# Side-chain variation in a nanobody against a RelE/ParE family toxin

A phenylalanine sits on one helix of the type II toxin-antitoxin system RelE/ParE family toxin from Enterococcaceae, offering its ring to a binding partner. Around it lie a methionine, several leucines, acidic side chains and a β-strand. This surface is the site for the nanobody variants compared here. Every structure and binding outcome described is a computational prediction, and none comes from an experiment.

Target sequence: MKYRVQLTHELMWDLTELSDYLVINFSETLSMKVLSELFDIFDSLAEFPYSGKDASFLMFTFEGYMYLPLKKNVVFYTINEEKKAVTLLRLFSVNEDPMQKFKEYLE

Starting nanobody sequence: EVQLVESGGGLVKPGGSLRLSCAASGFTFSLSDMAWFRQAPGKEREFVSAIYVFGITRYARSVKGRFTISRDNAKNSLYLQMNSLRAEDTAVYYCAADNSELTPLFGDEYKYWGQGTLVTVSS

Predicted structure:
């Protein structure tokens, strides 16, 4: 059975900021390619929700959260087994402080 | 009452173009995620394209580069420009909308649906 995959408004803003950055500094073509690849990864969580890593290994206060360490970004998400739903929460650049930013998001 | 009304379907030859429209009413259009889905005879309904509140667009792999989604918030209208049409694009095309707190990725989570418009791609 596939899981539902849902995105928070905060994640949609993170994607918008990434798209704007890529369009301004590189090209619209690159932005479209990068976002397409990200959505393909999000789609895959419907079948493989546990393909990410347990975020509690980063910080114990992240218990109950998952993360996907990508080449240039880190994506944080949750899995609700009772509802069979994956919720994508935030996307940060690896060059930012993703753990600090996610800690602030949770507070 | 929420209404989504699709139009612009019809018969077109392979390689041709069509532009679909979806007129929306009964909800705040500019604050909603909008999408197109399609269903061919004997197949399950499948995702075609979405345009989200913040402007991000998404396309199914089978239509990427050929279809363009757009919206006009002033006219409460959603559009799908379909170019380089193929026989496999033959389907009933549905407009869908969702205004919940979470953006759905898949079709069974969209709250509102139109009646559909038929696109036939045939010689």

In the starting model, the binder's CDR2 covers the helical part of the site. Its Y52, I56 and R58 all meet the phenylalanine, target F39, while its F54 lies against target H9, M12 and W13. CDR3 follows the strand, where binder T103 and L105 form backbone hydrogen bonds with target L7 and V5, respectively. Residues are numbered sequentially along each chain, without an antibody numbering scheme. Each trial mutates the best design so far, the incumbent, and is judged against it.

## Trial 1: Y52H

Y52H in CDR2 brings a large predicted loss of binding. The tyrosine rests against target M12 and F39, whereas the histidine variant cannot be placed reliably on the target. A smaller, more polar ring probably covers these nonpolar side chains less well. The starting design remains the incumbent.

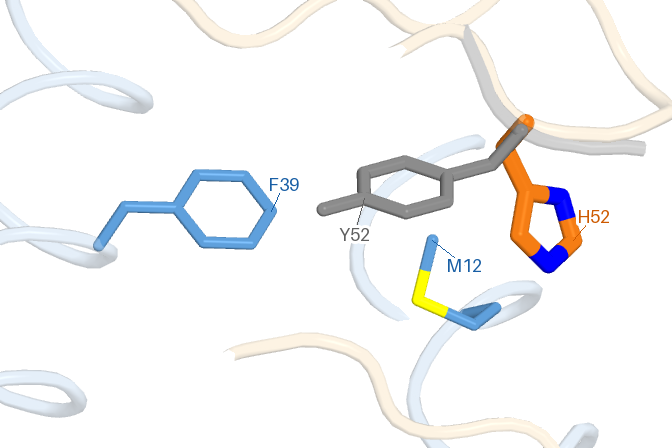
Y52H laid onto the earlier design's pose, with the old side chain in gray, the new one in orange, and target M12 and F39 in blue. Throughout, dashed lines are the polar contacts of just the one model drawn; the text goes by what most predictions agree on, which may be fewer bonds.

## Trial 2: R58K

With R58K, also in CDR2, computed binding goes down sharply. Arginine lies against target F39, and with lysine the model finds no trustworthy arrangement of the complex. Both residues are positive, so the difference may lie in shape: lysine lacks the flat guanidinium group that can cover an aromatic ring. The mutation is dropped.

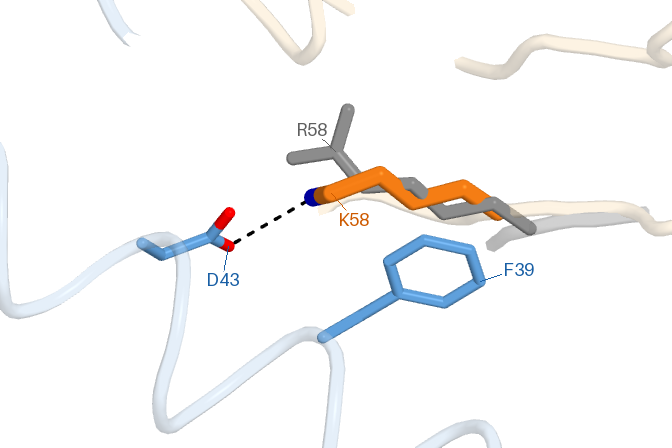
R58K beside target F39 and D43.

## Trial 3: Y52H, L105F and E109R

Combining Y52H with the CDR3 mutations L105F and E109R is predicted to impair binding severely. In the incumbent, binder L105 nestles among target V5, F39, F42 and D43, and binder E109 touches target R4. The variant has no dependable bound structure. Placing arginine near R4 could cause repulsion, but Y52H alone already gives a large loss, so the other mutations cannot be judged.

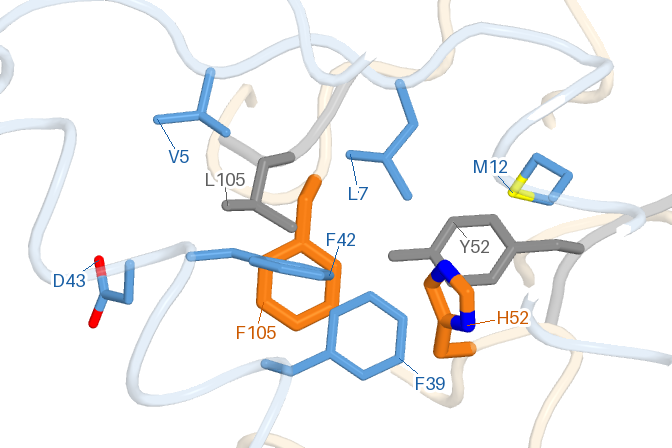
L105F and Y52H with target V5, L7, M12, F39, F42 and D43.

## Trial 4: Y52W

The predicted effect of Y52W is strongly negative. The complex is too uncertain to show whether tryptophan keeps the tyrosine's contacts with target M12 and F39. Since both a smaller and a larger ring fare badly, the position seems to depend on a particular fit that aromatic character alone does not supply. Tyrosine stays.

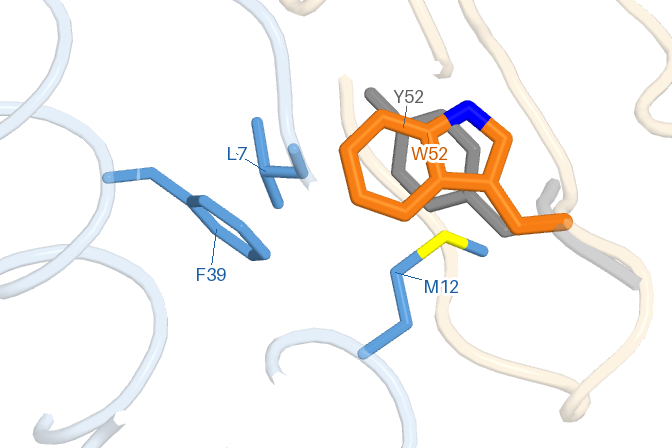
Y52W near target L7, M12 and F39.

## Trial 5: R58I

R58I is predicted to improve binding, and the variant becomes the incumbent. Isoleucine contacts target F39 just as arginine does, while binder F106 loses its contacts with target V5 and A46. These changes do not by themselves explain the gain. Plausibly, a compact hydrocarbon covers the ring without the flexibility or the cost of shielding a charge that comes with arginine or lysine.

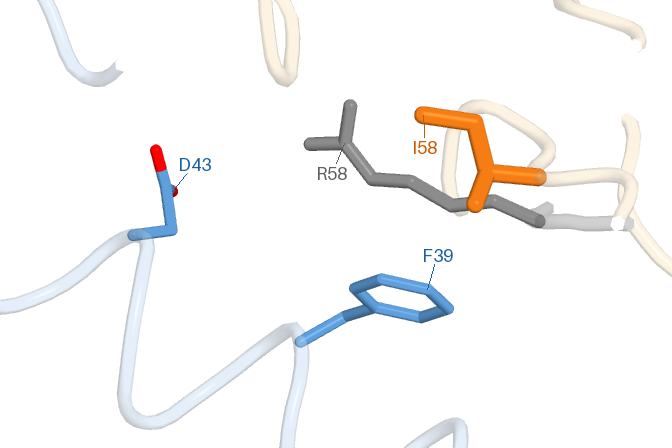
R58I beside target F39 and D43.

## Trial 6: T103I

Computed binding goes up with T103I in CDR3. In the incumbent's model, threonine contributes only its backbone hydrogen bond to target L7. Isoleucine keeps that bond and also presses against target L7, H9 and M12. It retains the β-branching that suits an extended backbone, and its added nonpolar surface likely fills space between strand and helix. T103I is carried forward with R58I.

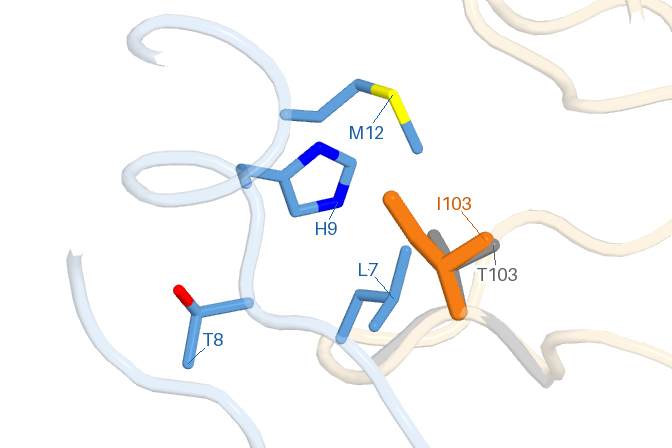
T103I among target L7, T8, H9 and M12.

## Trial 7: F54N, L105P and E109D

Together, F54N, L105P and E109D produce a large predicted loss and are set aside. Beforehand, binder F54 touches target M12, W13 and T16, binder L105 bonds to the backbone of target V5, and binder E109 meets target R4. Afterwards, the nanobody's placement is unresolved. Proline is a reasonable suspect because it has no amide hydrogen for strand pairing, although this trial does not isolate it.

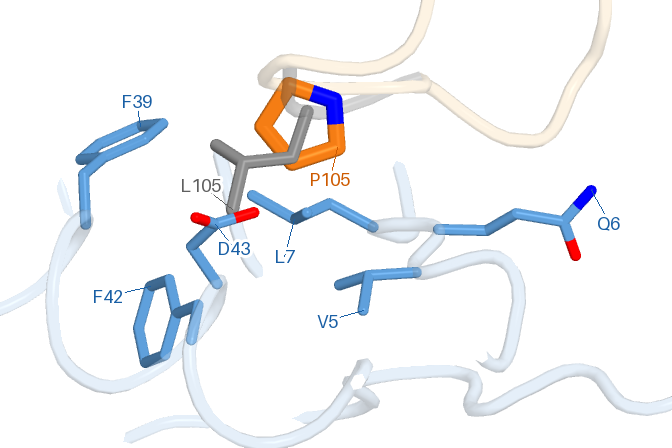
L105P with target V5, Q6, L7, F39, F42 and D43.

## Trial 8: I56L

I56L in CDR2 is predicted to be harmless, leaving binding about the same. Isoleucine reaches target M12, L15, T16, L35 and F39, while leucine retains M12, L15 and L35. Either isomer apparently covers enough of this hydrophobic patch. With no clear advantage to the change, the incumbent keeps I56.

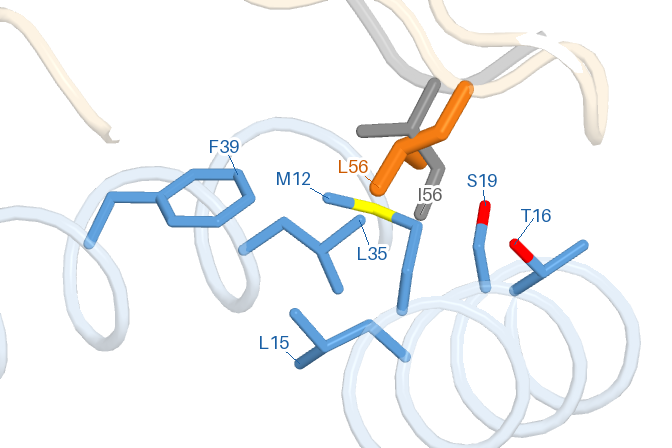
I56L amid target M12, L15, T16, S19, L35 and F39.

## Trial 9: S100Y

S100Y in CDR3 has a negative predicted effect and is not retained. Serine and tyrosine both make a backbone hydrogen bond to target H9, and the added ring finds no partner on the target. The contacts leave this loss unexplained.

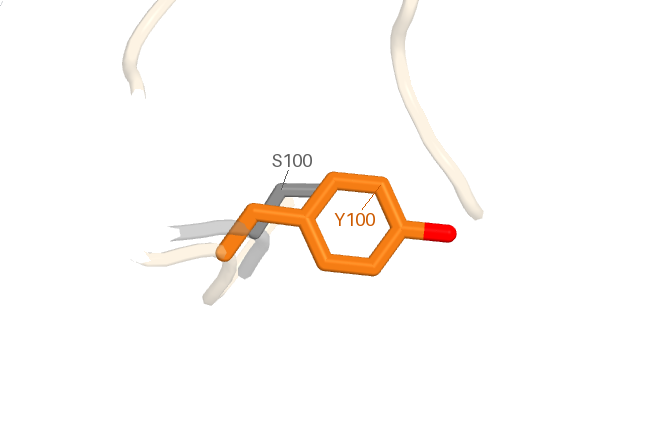
S100Y, with no target residue close enough to be drawn.

## Trial 10: L102N

Computed binding goes down steeply with L102N in CDR3. Leucine lies across target Q6 and T8, but no credible complex emerges with asparagine. Although those target residues are polar, both have hydrocarbon portions, which leucine probably covers better than a small amide can. The incumbent is unchanged.

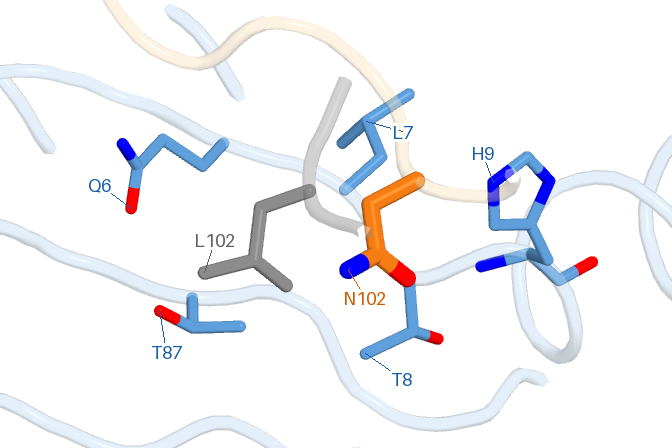
L102N laid onto the earlier design's pose, near target Q6, L7, T8, H9 and T87.

## Trial 11: F106R

F106R in CDR3 is predicted to be harmful. The incumbent's phenylalanine touches target F39 and D43, and arginine exchanges these contacts for a salt bridge with target D40. An ion pair competes with hydration of both partners, and this one may not repay the cost of ordering a long side chain. The mutation is discarded.

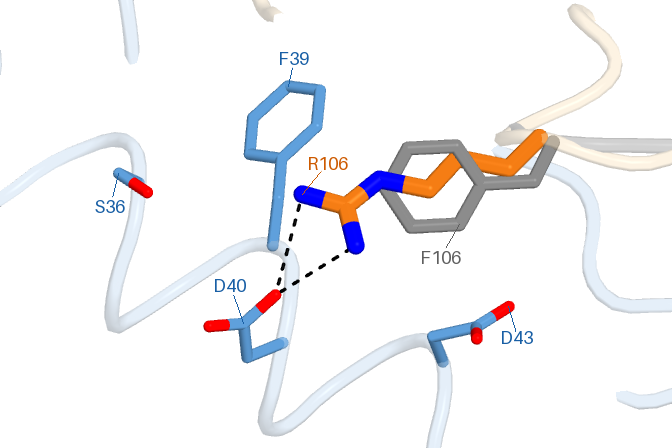
F106R facing target S36, F39, D40 and D43.

## Trial 12: I58Y, E101R and I103R

A large predicted loss follows from I58Y, E101R and I103R. Binder Y58 keeps contact with target F39 and adds a hydrogen bond to D40, while binder R101, like the glutamate before it, only grazes the target. Binder R103 preserves the backbone bond to target L7 but gives up isoleucine's packing against L7, H9 and M12.

Elsewhere, binder I56, L102 and L105 lose touch with target L35, Q6 and D43, respectively. This widespread loosening probably outweighs the new hydrogen bond. No single mutation can be blamed, and none is kept.

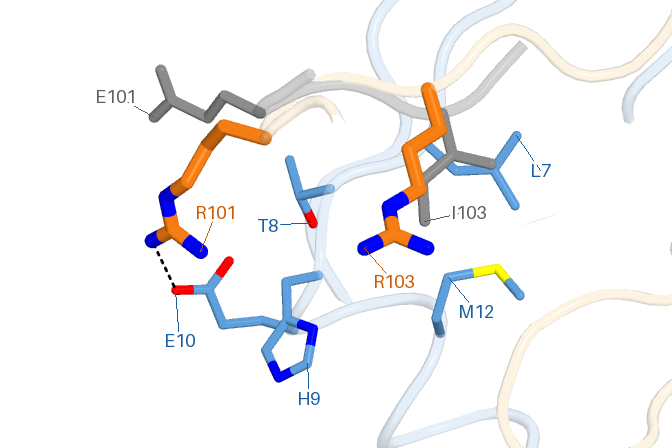
I103R and E101R alongside target L7, T8, H9, E10 and M12.

## Trial 13: I58R, I103V and L105P

The set I58R, I103V and L105P is predicted to impair binding greatly, so the incumbent stands. The replaced residues contact target F39 and pair with the strand at L7 and V5, and the variant's own contacts cannot be assigned with confidence. Restoring arginine reverses an earlier predicted gain, and proline may again disturb strand pairing, but their shares cannot be separated from that of valine.

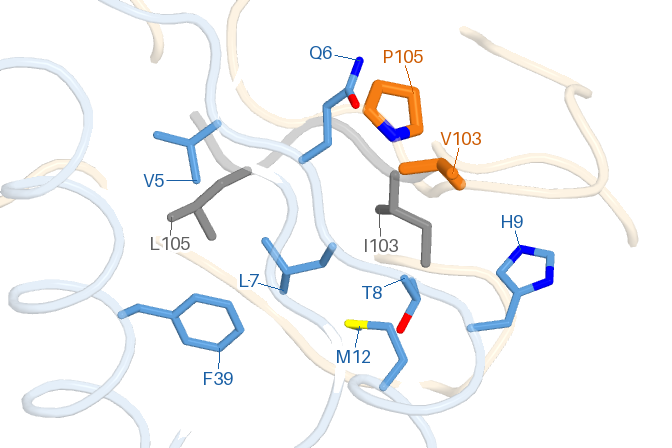
I103V and L105P with target V5, Q6, L7, T8, H9, M12 and F39.

## Trial 14: I103V, L105F and F106N

With I103V, L105F and F106N, computed binding goes down. Valine keeps the isoleucine's partners, binder N106 forms a hydrogen bond to target D43 in place of the ring's packing, and binder E101 gains a backbone hydrogen bond to target H9. Binder F105 still meets target V5, F39, F42 and D43, but the backbone bond to V5 is gone. The bulkier ring may push the strands apart, though the accompanying mutations leave this uncertain. The variant is not adopted.

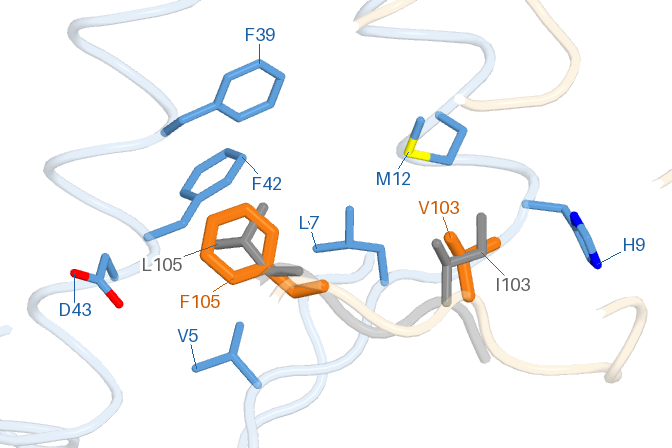
L105F and I103V against target V5, L7, H9, M12, F39, F42 and D43.

## Trial 15: F54N, S100F and F106N

F54N, S100F and F106N yield a predicted gain, and all pass into the incumbent. Binder N54 replaces aromatic contact with target M12, W13 and T16 by hydrogen bonds to T16 and the M12 backbone. Binder N106 likewise trades packing against target F39 and D43 for a hydrogen bond to D43. Binder F100 retains the backbone bond to target H9.

Beyond the mutated positions, framework K64 gains a salt bridge with target D40, while binder I56 and I103 lose packing against target T16 and L7, respectively. Short amides plausibly suit the polar groups bordering the hydrophobic patch. The credit nevertheless belongs to the combination, since none of these mutations is tried alone and each asparagine also appears in a losing variant.

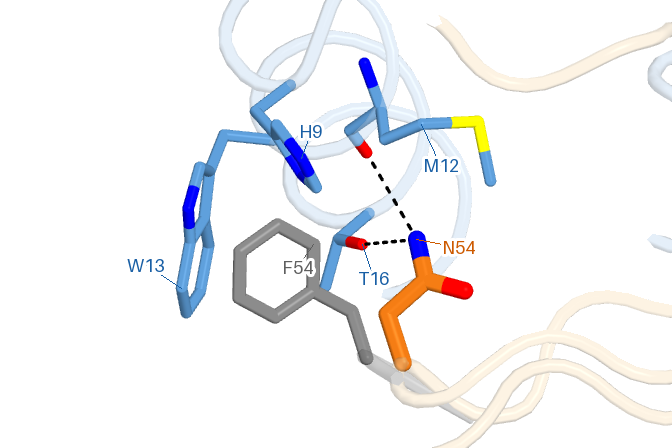
F54N next to target H9, M12, W13 and T16.

## Trial 16: P104A

P104A in CDR3 is predicted to be very harmful. Proline makes only glancing contact with target V5, yet the alanine variant has no well-defined position on the target. Direct contact does not account for so large an effect. Proline's ring may instead hold the loop in a shape that lets its neighbours pair with the target strand, and P104 is retained.

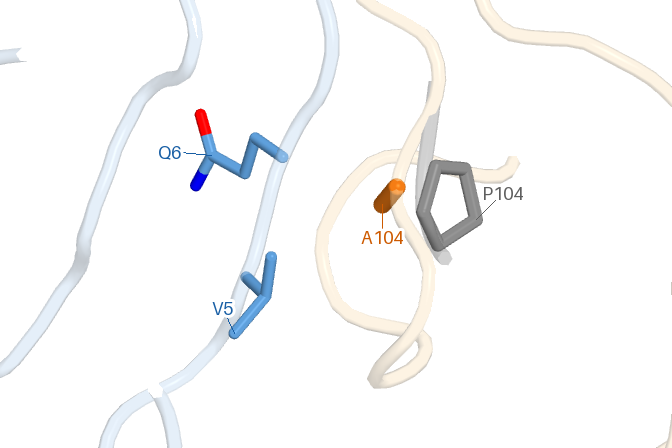
P104A beside target V5 and Q6.

## The combined design: F54N, R58I, S100F, T103I and F106N

The best design overall is the variant from trial 15, whose computed binding is far better than that of the starting nanobody.

Final nanobody sequence: EVQLVESGGGLVKPGGSLRLSCAASGFTFSLSDMAWFRQAPGKEREFVSAIYVNGITIYARSVKGRFTISRDNAKNSLYLQMNSLRAEDTAVYYCAADNFELIPLNGDEYKYWGQGTLVTVSS

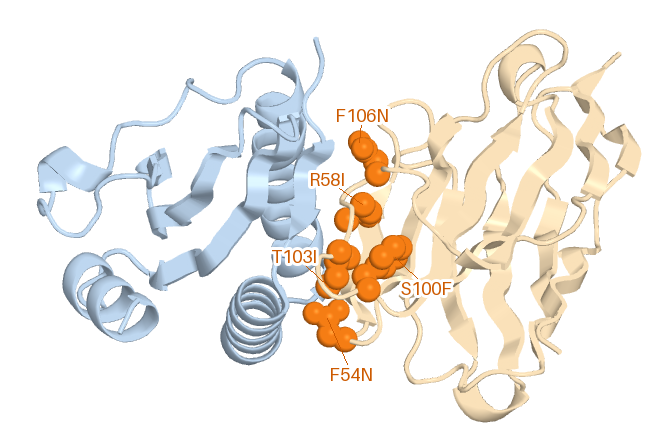
The whole final complex, with the target in pale blue, the binder in pale orange and the side chains that differ from the start as orange spheres.

## What the target wants from a binder

Along the target strand, the predictions favor backbone pairing supported by aliphatic side chains. Binder I103 and L105 hydrogen-bond to target L7 and V5, with L105 also reaching F39 and F42. Binder L102 covers target Q6 and T8, and P104 probably sets the shape of this CDR3 segment.

Over the helices, they favor tyrosine at binder position 52 against target M12, isoleucine at 58 against target F39, and either isoleucine or leucine at 56. At the margins, asparagines at binder positions 54 and 106 supply hydrogen bonds to target T16 and D43, an arrangement favored in combination with F100.

The predictions argue against histidine or tryptophan at binder position 52, lysine at 58, tyrosine at 100, asparagine at 102, alanine at 104 and arginine at 106. Proline or phenylalanine at 105 and arginine at 103 are also suspect, though only from combined mutations. Overall, the favored binder keeps its strand pairing and its nonpolar cover of target M12 and F39, and places its polar side chains around that core.